Researcher: The target is a DUF4939 domain-containing protein from Colubroidea: MDQQQQFQQQLQDENQTLQQQVAQLTAQLALLQAHAAPPPPPPCRKCHVAVPDKFSGQPEMFPAFMGQCQSFIAMRPEDFPDDQAWVGFVISLLSGSAARWATPLLLKNSPLLSDYQGFWQHMRHMYEDPSADGSQVS

The starting design is a 94-residue minibinder: SPEALKRALSKQLVELLRELKRILKAVGKGMEEAERLTQEIIREAERGEFGEDSAEKFEKVKEITVKNEEFFGDEFKMLFMRITYLIFRLLALN

In silico complex, binder last:
Amino acid sequence: MDQQQQFQQQLQDENQTLQQQVAQLTAQLALLQAHAAPPPPPPCRKCHVAVPDKFSGQPEMFPAFMGQCQSFIAMRPEDFPDDQAWVGFVISLLSGSAARWATPLLLKNSPLLSDYQGFWQHMRHMYEDPSADGSQVS
Amino acid sequence: SPEALKRALSKQLVELLRELKRILKAVGKGMEEAERLTQEIIREAERGEFGEDSAEKFEKVKEITVKNEEFFGDEFKMLFMRITYLIFRLLALN
């Protein structure tokens, strides 16, 4: 009787120890995730592709911005699981007039937020080649 | 479930915003408004009141930090990217 109660106490102590081990393994997992090799990657993605520069709406800078975003996304597929992640990344880099255009899309939950190709089509329409637009000097 | 997803995203957003607030406070110079706006967004997310006004406040925080050259760094850009993604996810669930 008393020895069974002592055994139940030992089980409670072991449960507390296991909870501490879970916390320690969780911290080790976080460290390993920070250090773990990504899936079989292209060459060092961080060494080859810096985070793109911000885009303020200058059309002459648009081709470079688009290319840098596409390259960065291609080098980090695990960071971009869906179109929302791809579009969110691009929008996070917008400033000035480009940000003012994109903000209503975000606030209205536009279908473009889930349509990466459609999002880029709209940006190309707005910024690609000022001579095609006819409103700016190239 | 949708409610559980919204709660998880809000918790992640708050964690990132607290990191941003800590960085803004450490820099200090000219970041006082950005820090205050960030705290307001945190409170709104914690209360389940995150919405369009919250997202506009974050846009203002972005503009304040872009003007301050002391914050140039890929780590800061990546933090903003992660926050922006969570904002999109949360607004899509509202």

How does it sit on the target?

Modeller: The binder is helical, and the model cannot place it with confidence. All structures and binding effects here are computed, and none is measured.

Researcher: The first design changes the binder's glutamate 59 to methionine and arginine 89 to tyrosine. What happens?

Modeller: These sit in helices 3 and 4, with no reliable contacts. The design is predicted to bind worse than the start, which stays our baseline. Its placement is also uncertain, so contacts cannot say why.

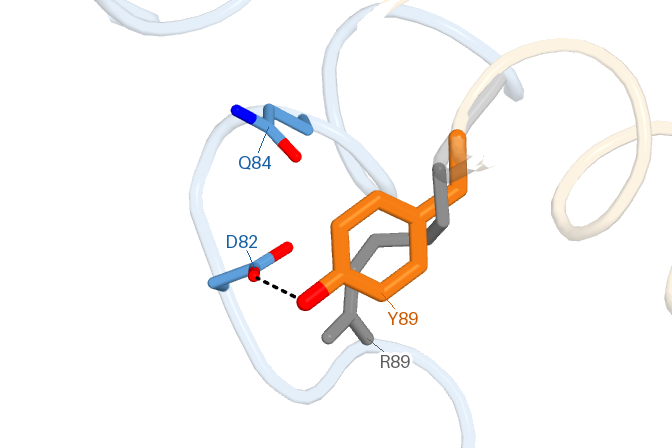
Arginine 89 to tyrosine near target Asp82 and Gln84, with the old side chain gray, the new one orange and target residues blue. In every panel, a dashed line is a polar contact in that particular model; the text goes by what most predictions agree on, which may be fewer bonds.

Researcher: What about glutamate 59 to methionine with aspartate 74 to glutamate?

Modeller: Asp74, in helix 4, likewise has no assignable partner. This pair is inferior by the score, again without a dependable pose to explain it.

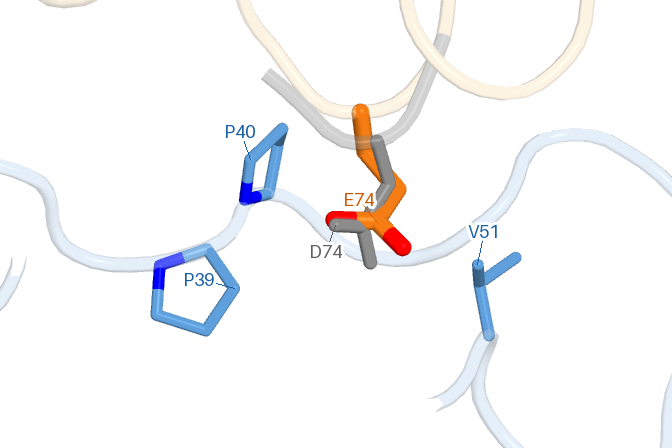
Aspartate 74 to glutamate, with target Pro39, Pro40 and Val51.

Researcher: And phenylalanine 88 to isoleucine with alanine 92 to leucine?

Modeller: Both lie in helix 4, without established contacts. The design is predicted to bind far better and becomes the baseline. A confident pose appears: Ile88 rests against target Gln84, Leu106 and Leu113, and Leu92 against Gln84. Isoleucine may fit this largely nonpolar patch better than a bulky ring, though neither substitution is tested alone.

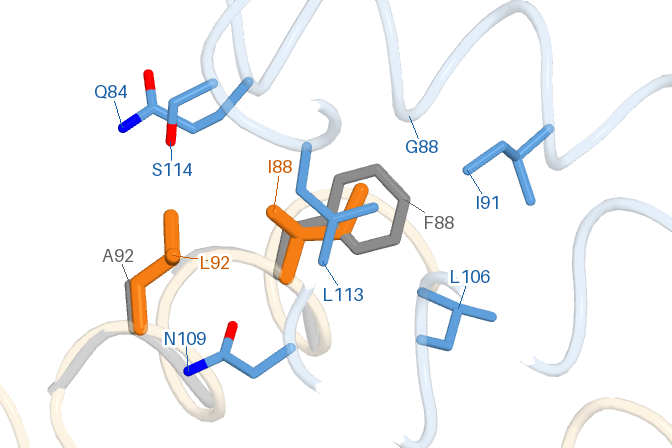
Phenylalanine 88 to isoleucine and alanine 92 to leucine, with target Gln84, Leu106 and Leu113.

Researcher: From there, threonine 84 to serine and tyrosine 85 to alanine?

Modeller: In helix 4, Thr84 touches target Gly88 and Ile91. Tyr85 lies against target Asp82, Gln84 and Ala85, hydrogen bonding to Asp82. This is expected to be a far weaker binder. The pose becomes uncertain, perhaps because both side chains give up packing surface.

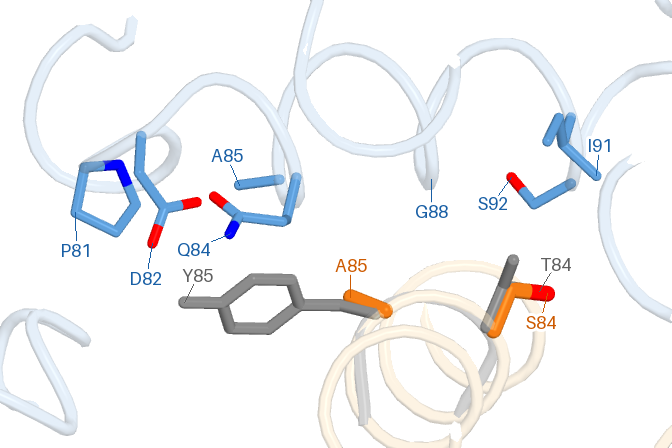
Threonine 84 to serine and tyrosine 85 to alanine, with target Asp82, Ala85 and Ile91.

Researcher: Glutamine 12 to serine, together with lysine 77 to histidine?

Modeller: Gln12, in helix 1, only grazes target His35. Lys77, in helix 4, contacts target Val51 and Leu93 and hydrogen bonds to the backbone of Pro52. By the model, binding is far less likely, and no reliable pose remains. Histidine may lack the reach for lysine's contacts.

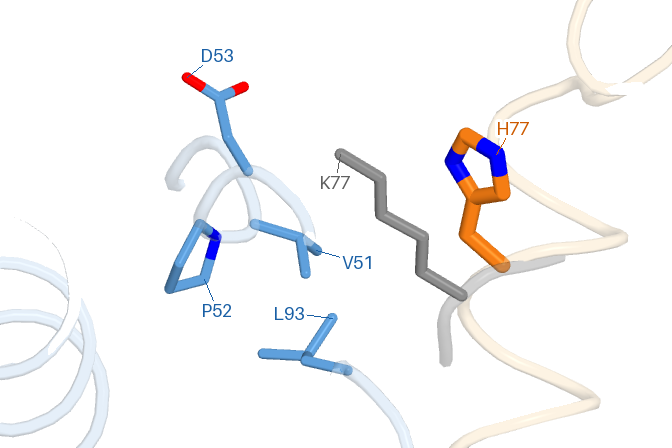
Lysine 77 to histidine, with target Val51, Pro52 and Leu93.

Researcher: What does methionine 78 to histidine do alone?

Modeller: Met78, in helix 4, nestles against target Val51 and Phe72. The design is predicted to bind far worse and cannot be placed confidently. A polar, rigid ring probably suits this greasy surface less than flexible methionine does.

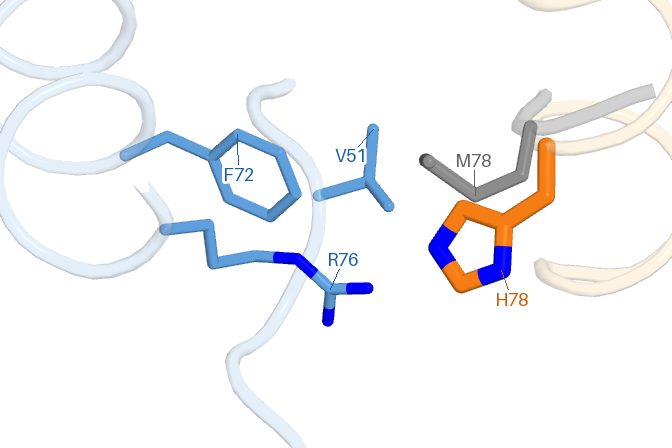
Methionine 78 to histidine, with target Val51, Phe72 and Arg76.

Researcher: How about aspartate 74 to glutamate with leucine 92 to isoleucine?

Modeller: Asp74 touches target Val51 and hydrogen bonds to its backbone, while Leu92 meets target Gln84. The result is inferior by the score. Ile92 keeps its partner, and Glu74 touches target Ala50 and Val51 without the bond. The pose shifts, and Lys77 loses target Pro52 and Leu93, so the longer acid may unsettle its neighbourhood.

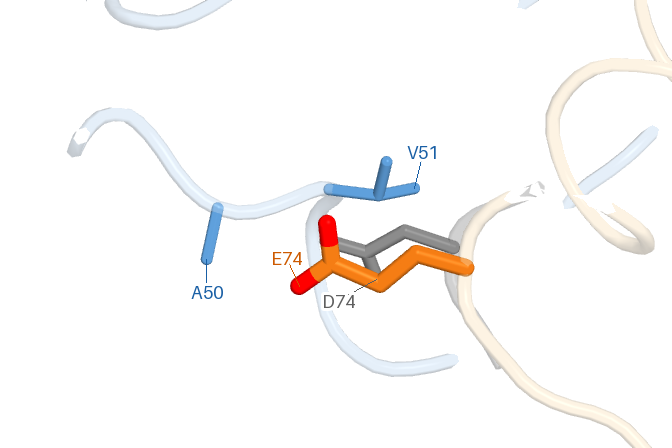
Aspartate 74 to glutamate, with target Ala50 and Val51.

Researcher: Glutamate 59 to proline and arginine 89 to glutamate?

Modeller: Glu59 leans on target Leu106, and Arg89 brushes target Ala34, Asp82 and Gln84. A much weaker binder is expected, with no settled pose. Proline could disrupt helix 3, and the new acid could repel target Asp82.

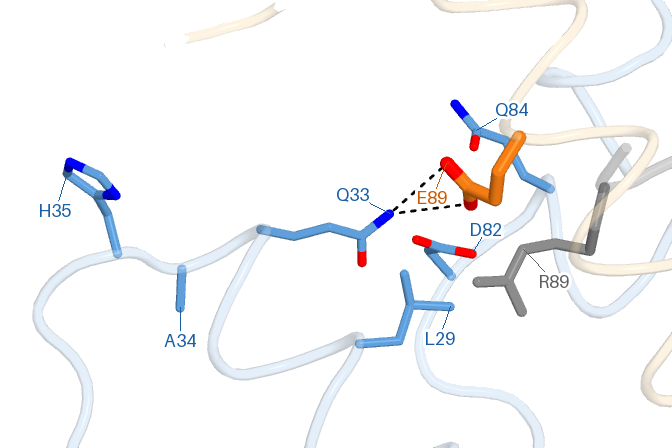
Arginine 89 to glutamate, with target Ala34, Asp82 and Gln84.

Researcher: Suppose aspartate 74 to glutamate comes with leucine 92 to glutamine.

Modeller: The old partners are again target Val51 and Gln84, and the design is predicted to bind worse. Yet Glu74 keeps the backbone bond, Gln92 hydrogen bonds to target Gln84 and Ser114, and Glu69 reaches target Lys54. Lys77 leaves target Leu93 as the pose shifts, but the contacts give no clear explanation.

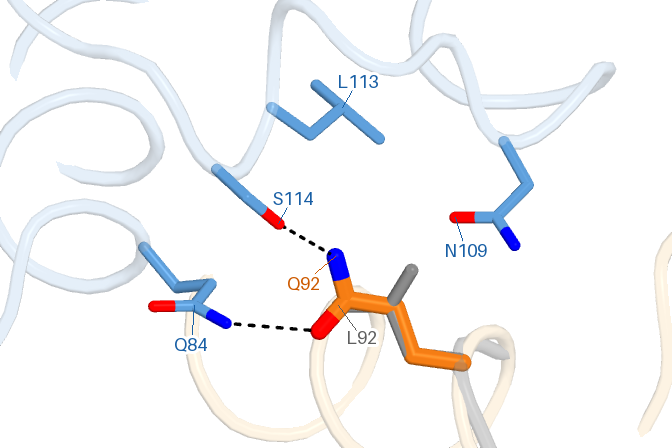
Leucine 92 to glutamine, with target Gln84 and Ser114.

Researcher: Threonine 84 to lysine with tyrosine 85 to histidine?

Modeller: Thr84 covers target Gly88 and Ile91, and Tyr85 bonds to target Asp82. This design is far inferior by the score, and its placement is unreliable. Lysine may crowd a close contact, or histidine may fall short of Asp82.

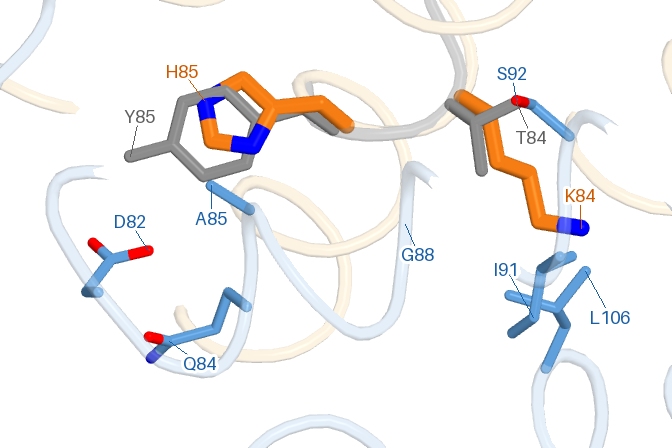
Threonine 84 to lysine and tyrosine 85 to histidine, with target Asp82, Gly88 and Ile91.

Researcher: And glutamate 52 to alanine with tyrosine 85 to phenylalanine?

Modeller: Glu52, in helix 3, touches target Leu107, while Tyr85 has its bond to target Asp82. The model makes this design far less likely to bind and finds no firm pose. Phenylalanine keeps the ring but lacks the hydroxyl, suggesting that the bond matters, although losing Glu52 could also be responsible.

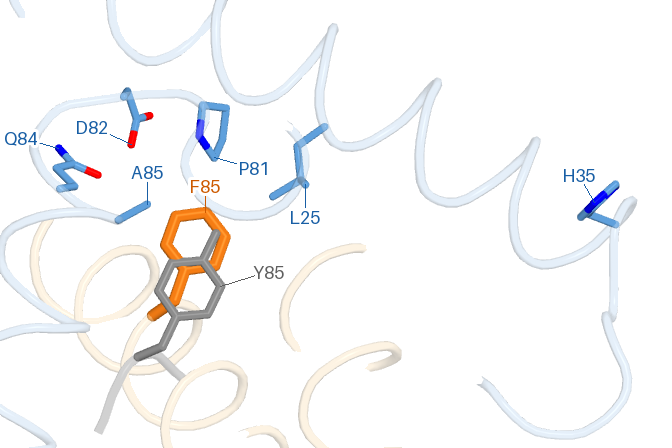
Tyrosine 85 to phenylalanine, with target Asp82, Gln84 and Ala85.

Researcher: What about threonine 84 to glutamine by itself?

Modeller: Thr84 sits against target Gly88 and Ile91. Predicted binding is about the same, so the baseline stays. The glutamine adds target Ser92, but in the shifted pose Lys62 loses that serine and Lys77 loses target Leu93. Gains and losses may cancel.

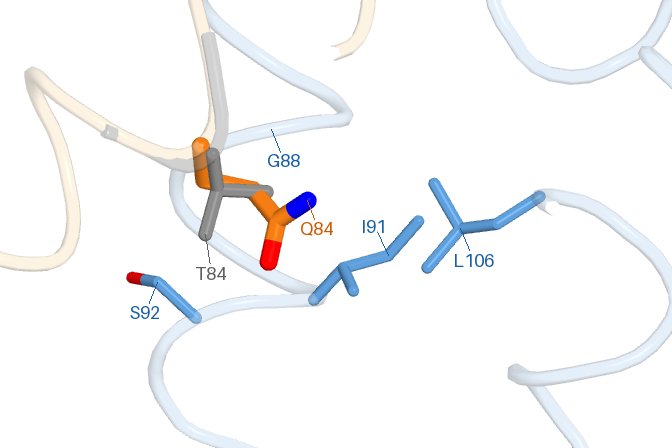
Threonine 84 to glutamine, with target Gly88, Ile91 and Ser92.

Researcher: Leucine 9 to arginine?

Modeller: Leu9, in helix 1, has no consistent target contact. The design is expected to be a weaker binder. Arg9 forms a salt bridge with target Glu14, and its neighbours pick up target Phe7, Leu11 and Asn15, while Lys62 loses target Ser92. Engaging helix 1 may pull the binder from a better position.

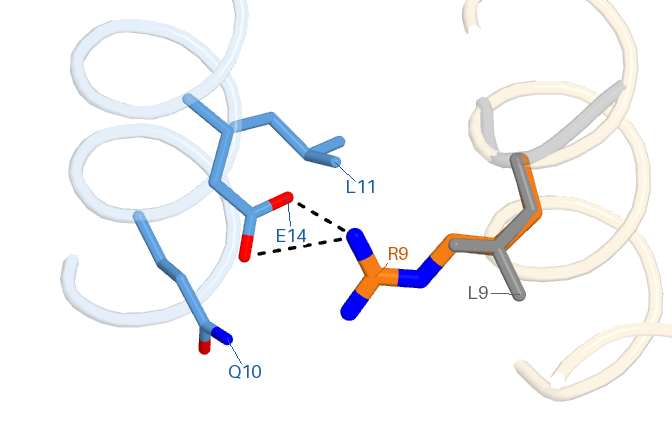
Leucine 9 to arginine, with target Gln10, Leu11 and Glu14.

Researcher: Methionine 81 to alanine?

Modeller: Met81, in helix 4, presses on target Phe89. This design is predicted to bind better and becomes the baseline. Ala81 still touches that ring, and a shift brings Met78 onto it too, and Leu92 onto target Asn109. The smaller side chain probably lets the helix settle more snugly.

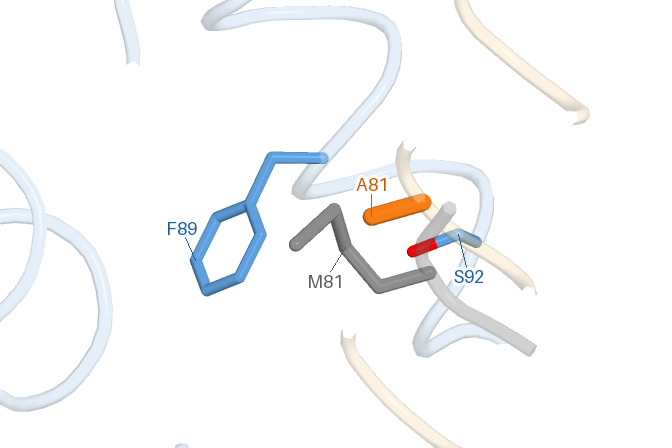
Methionine 81 to alanine, with target Phe89 and Ser92.

Researcher: How do leucine 5 to lysine and leucine 91 to lysine fare?

Modeller: Leu5, in helix 1, has no steady partner, whereas Leu91, in helix 4, meets target Leu106. The pair is far inferior by the score, leaving the pose uncertain. A charge against that hydrophobic leucine is a plausible cause.

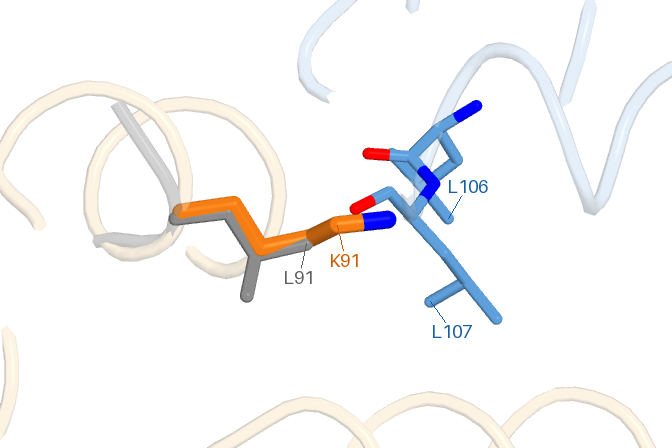
Leucine 91 to lysine, with target Leu106 and Leu107.

Researcher: And lysine 62 to arginine?

Modeller: From helix 3, Lys62 hydrogen bonds to the backbone of target Ile91 and touches Ser92. The design is predicted to bind worse. Arg62 bonds to the backbones of target Ile91 and Leu94, but the pose moves and the serine contact goes. Its broader tip may fit less well despite the added bond.

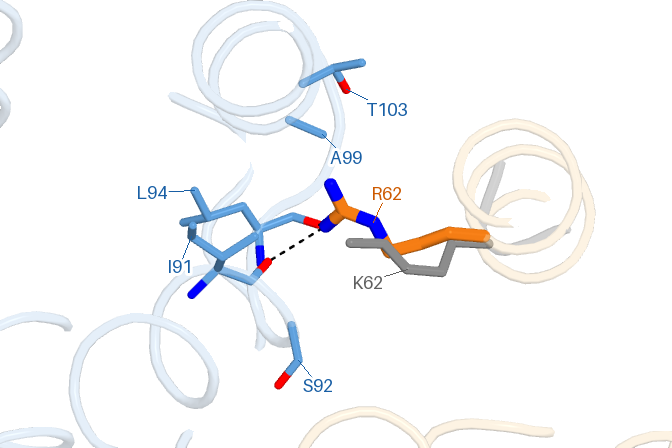
Lysine 62 to arginine, with target Ile91, Ser92 and Leu94.

Researcher: Valine 66 to aspartate with leucine 92 to alanine?

Modeller: Val66, in helix 3, skims target Lys54 and Ser95, and Leu92 rests on target Gln84 and Asn109. The design is superior by the score, and both substitutions enter the baseline. Asp66 forms a salt bridge with target Lys54, while Ala92 hardly reaches its partners. As the pose shifts, Glu59 hydrogen bonds to target Thr103 and Lys62 to the backbone of target Leu94, though Thr84 loses target Ile91. The charge pairing may help, but so may the smaller residue at 92.

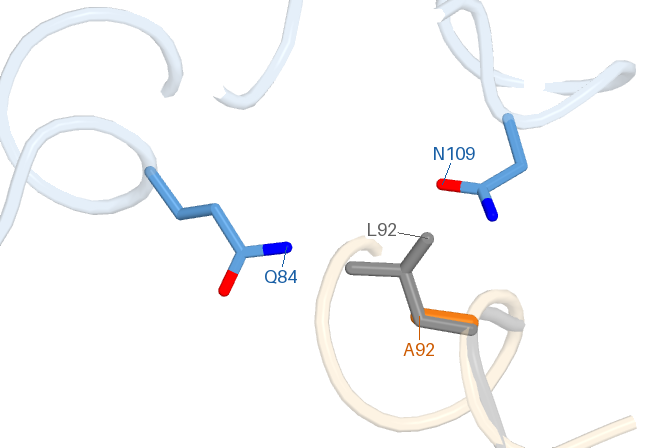
Leucine 92 to alanine, with target Gln84 and Asn109.

Researcher: Lysine 77 to alanine and tyrosine 85 to asparagine?

Modeller: Lys77 holds target Val51, Pro52 and Leu93, and Tyr85 holds target Asp82, Gln84 and Ala85. Binding is far less likely, by the model. Ala77 merely grazes target Val51. Asn85 touches target Ala85 and bonds to its backbone, and the shift takes Ile87 off target Leu106. Both replacements seem too short to preserve the old contacts.

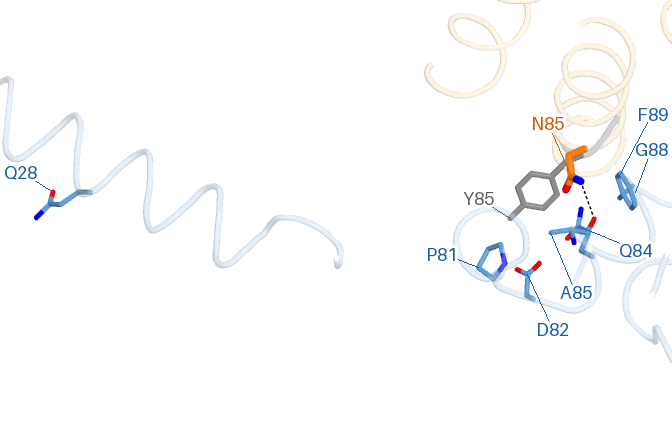
Tyrosine 85 to asparagine, with target Asp82, Gln84 and Ala85.

Researcher: Glutamine 12 to leucine with glutamate 59 to methionine?

Modeller: Gln12 has no stable contact here. Glu59 lies against target Thr103 and Leu106, hydrogen bonding to the threonine. Expected binding is essentially unchanged, and the baseline stands. Leu12 finds no partner, and Met59 keeps the packing without the bond. Lys62 also loses its bond to target Ile91 as the pose shifts, so nonpolar packing may compensate.

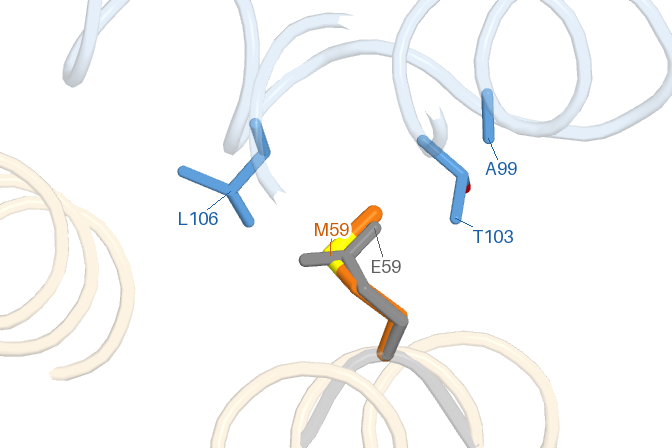
Glutamate 59 to methionine, with target Ala99, Thr103 and Leu106.

Researcher: Which design is best overall?

Modeller: The one carrying valine 66 to aspartate, methionine 81 to alanine and phenylalanine 88 to isoleucine, with position 92 back at alanine. It has a confident modelled interface and is predicted to bind far better than the start.

Its sequence is: SPEALKRALSKQLVELLRELKRILKAVGKGMEEAERLTQEIIREAERGEFGEDSAEKFEKVKEITDKNEEFFGDEFKMLFARITYLIIRLLALN

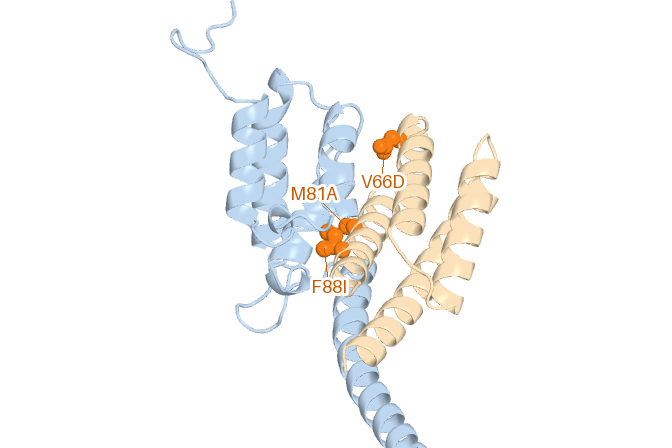
The final complex, with the target pale blue, the binder pale orange and side chains that differ from the start as orange spheres.

Researcher: What does this target want from a binder?

Modeller: The predictions favor a closely packed helix 4: flexible, nonpolar Met78 against target Val51, Phe72 and Phe89, small Ala81 over that same Phe89, and aliphatic Ile87 and Ile88 against target Leu106. Alongside, short Asp74 and long Lys77 bond to the target backbone at Val51 and Pro52, and Tyr85 offers a ring and a hydroxyl to target Asp82. On helix 3, they favor lysine at 62 for the target backbone, with acidic Asp66 and Glu52 facing target Lys54 and Lys108. Several of these preferences rest on paired substitutions, so the clearest evidence concerns positions 62, 78 and 81.

Position 84 tolerates glutamine, and 92 need not be large. The predictions argue against histidine at 78, bulk at 81 and arginine at 9 or 62. Less directly, they disfavor lengthening Asp74, replacing Lys77 or Tyr85, a charge at 91 and proline within helix 3. An added hydrogen bond or salt bridge is not enough to improve predicted binding, and the surrounding packing appears to matter too.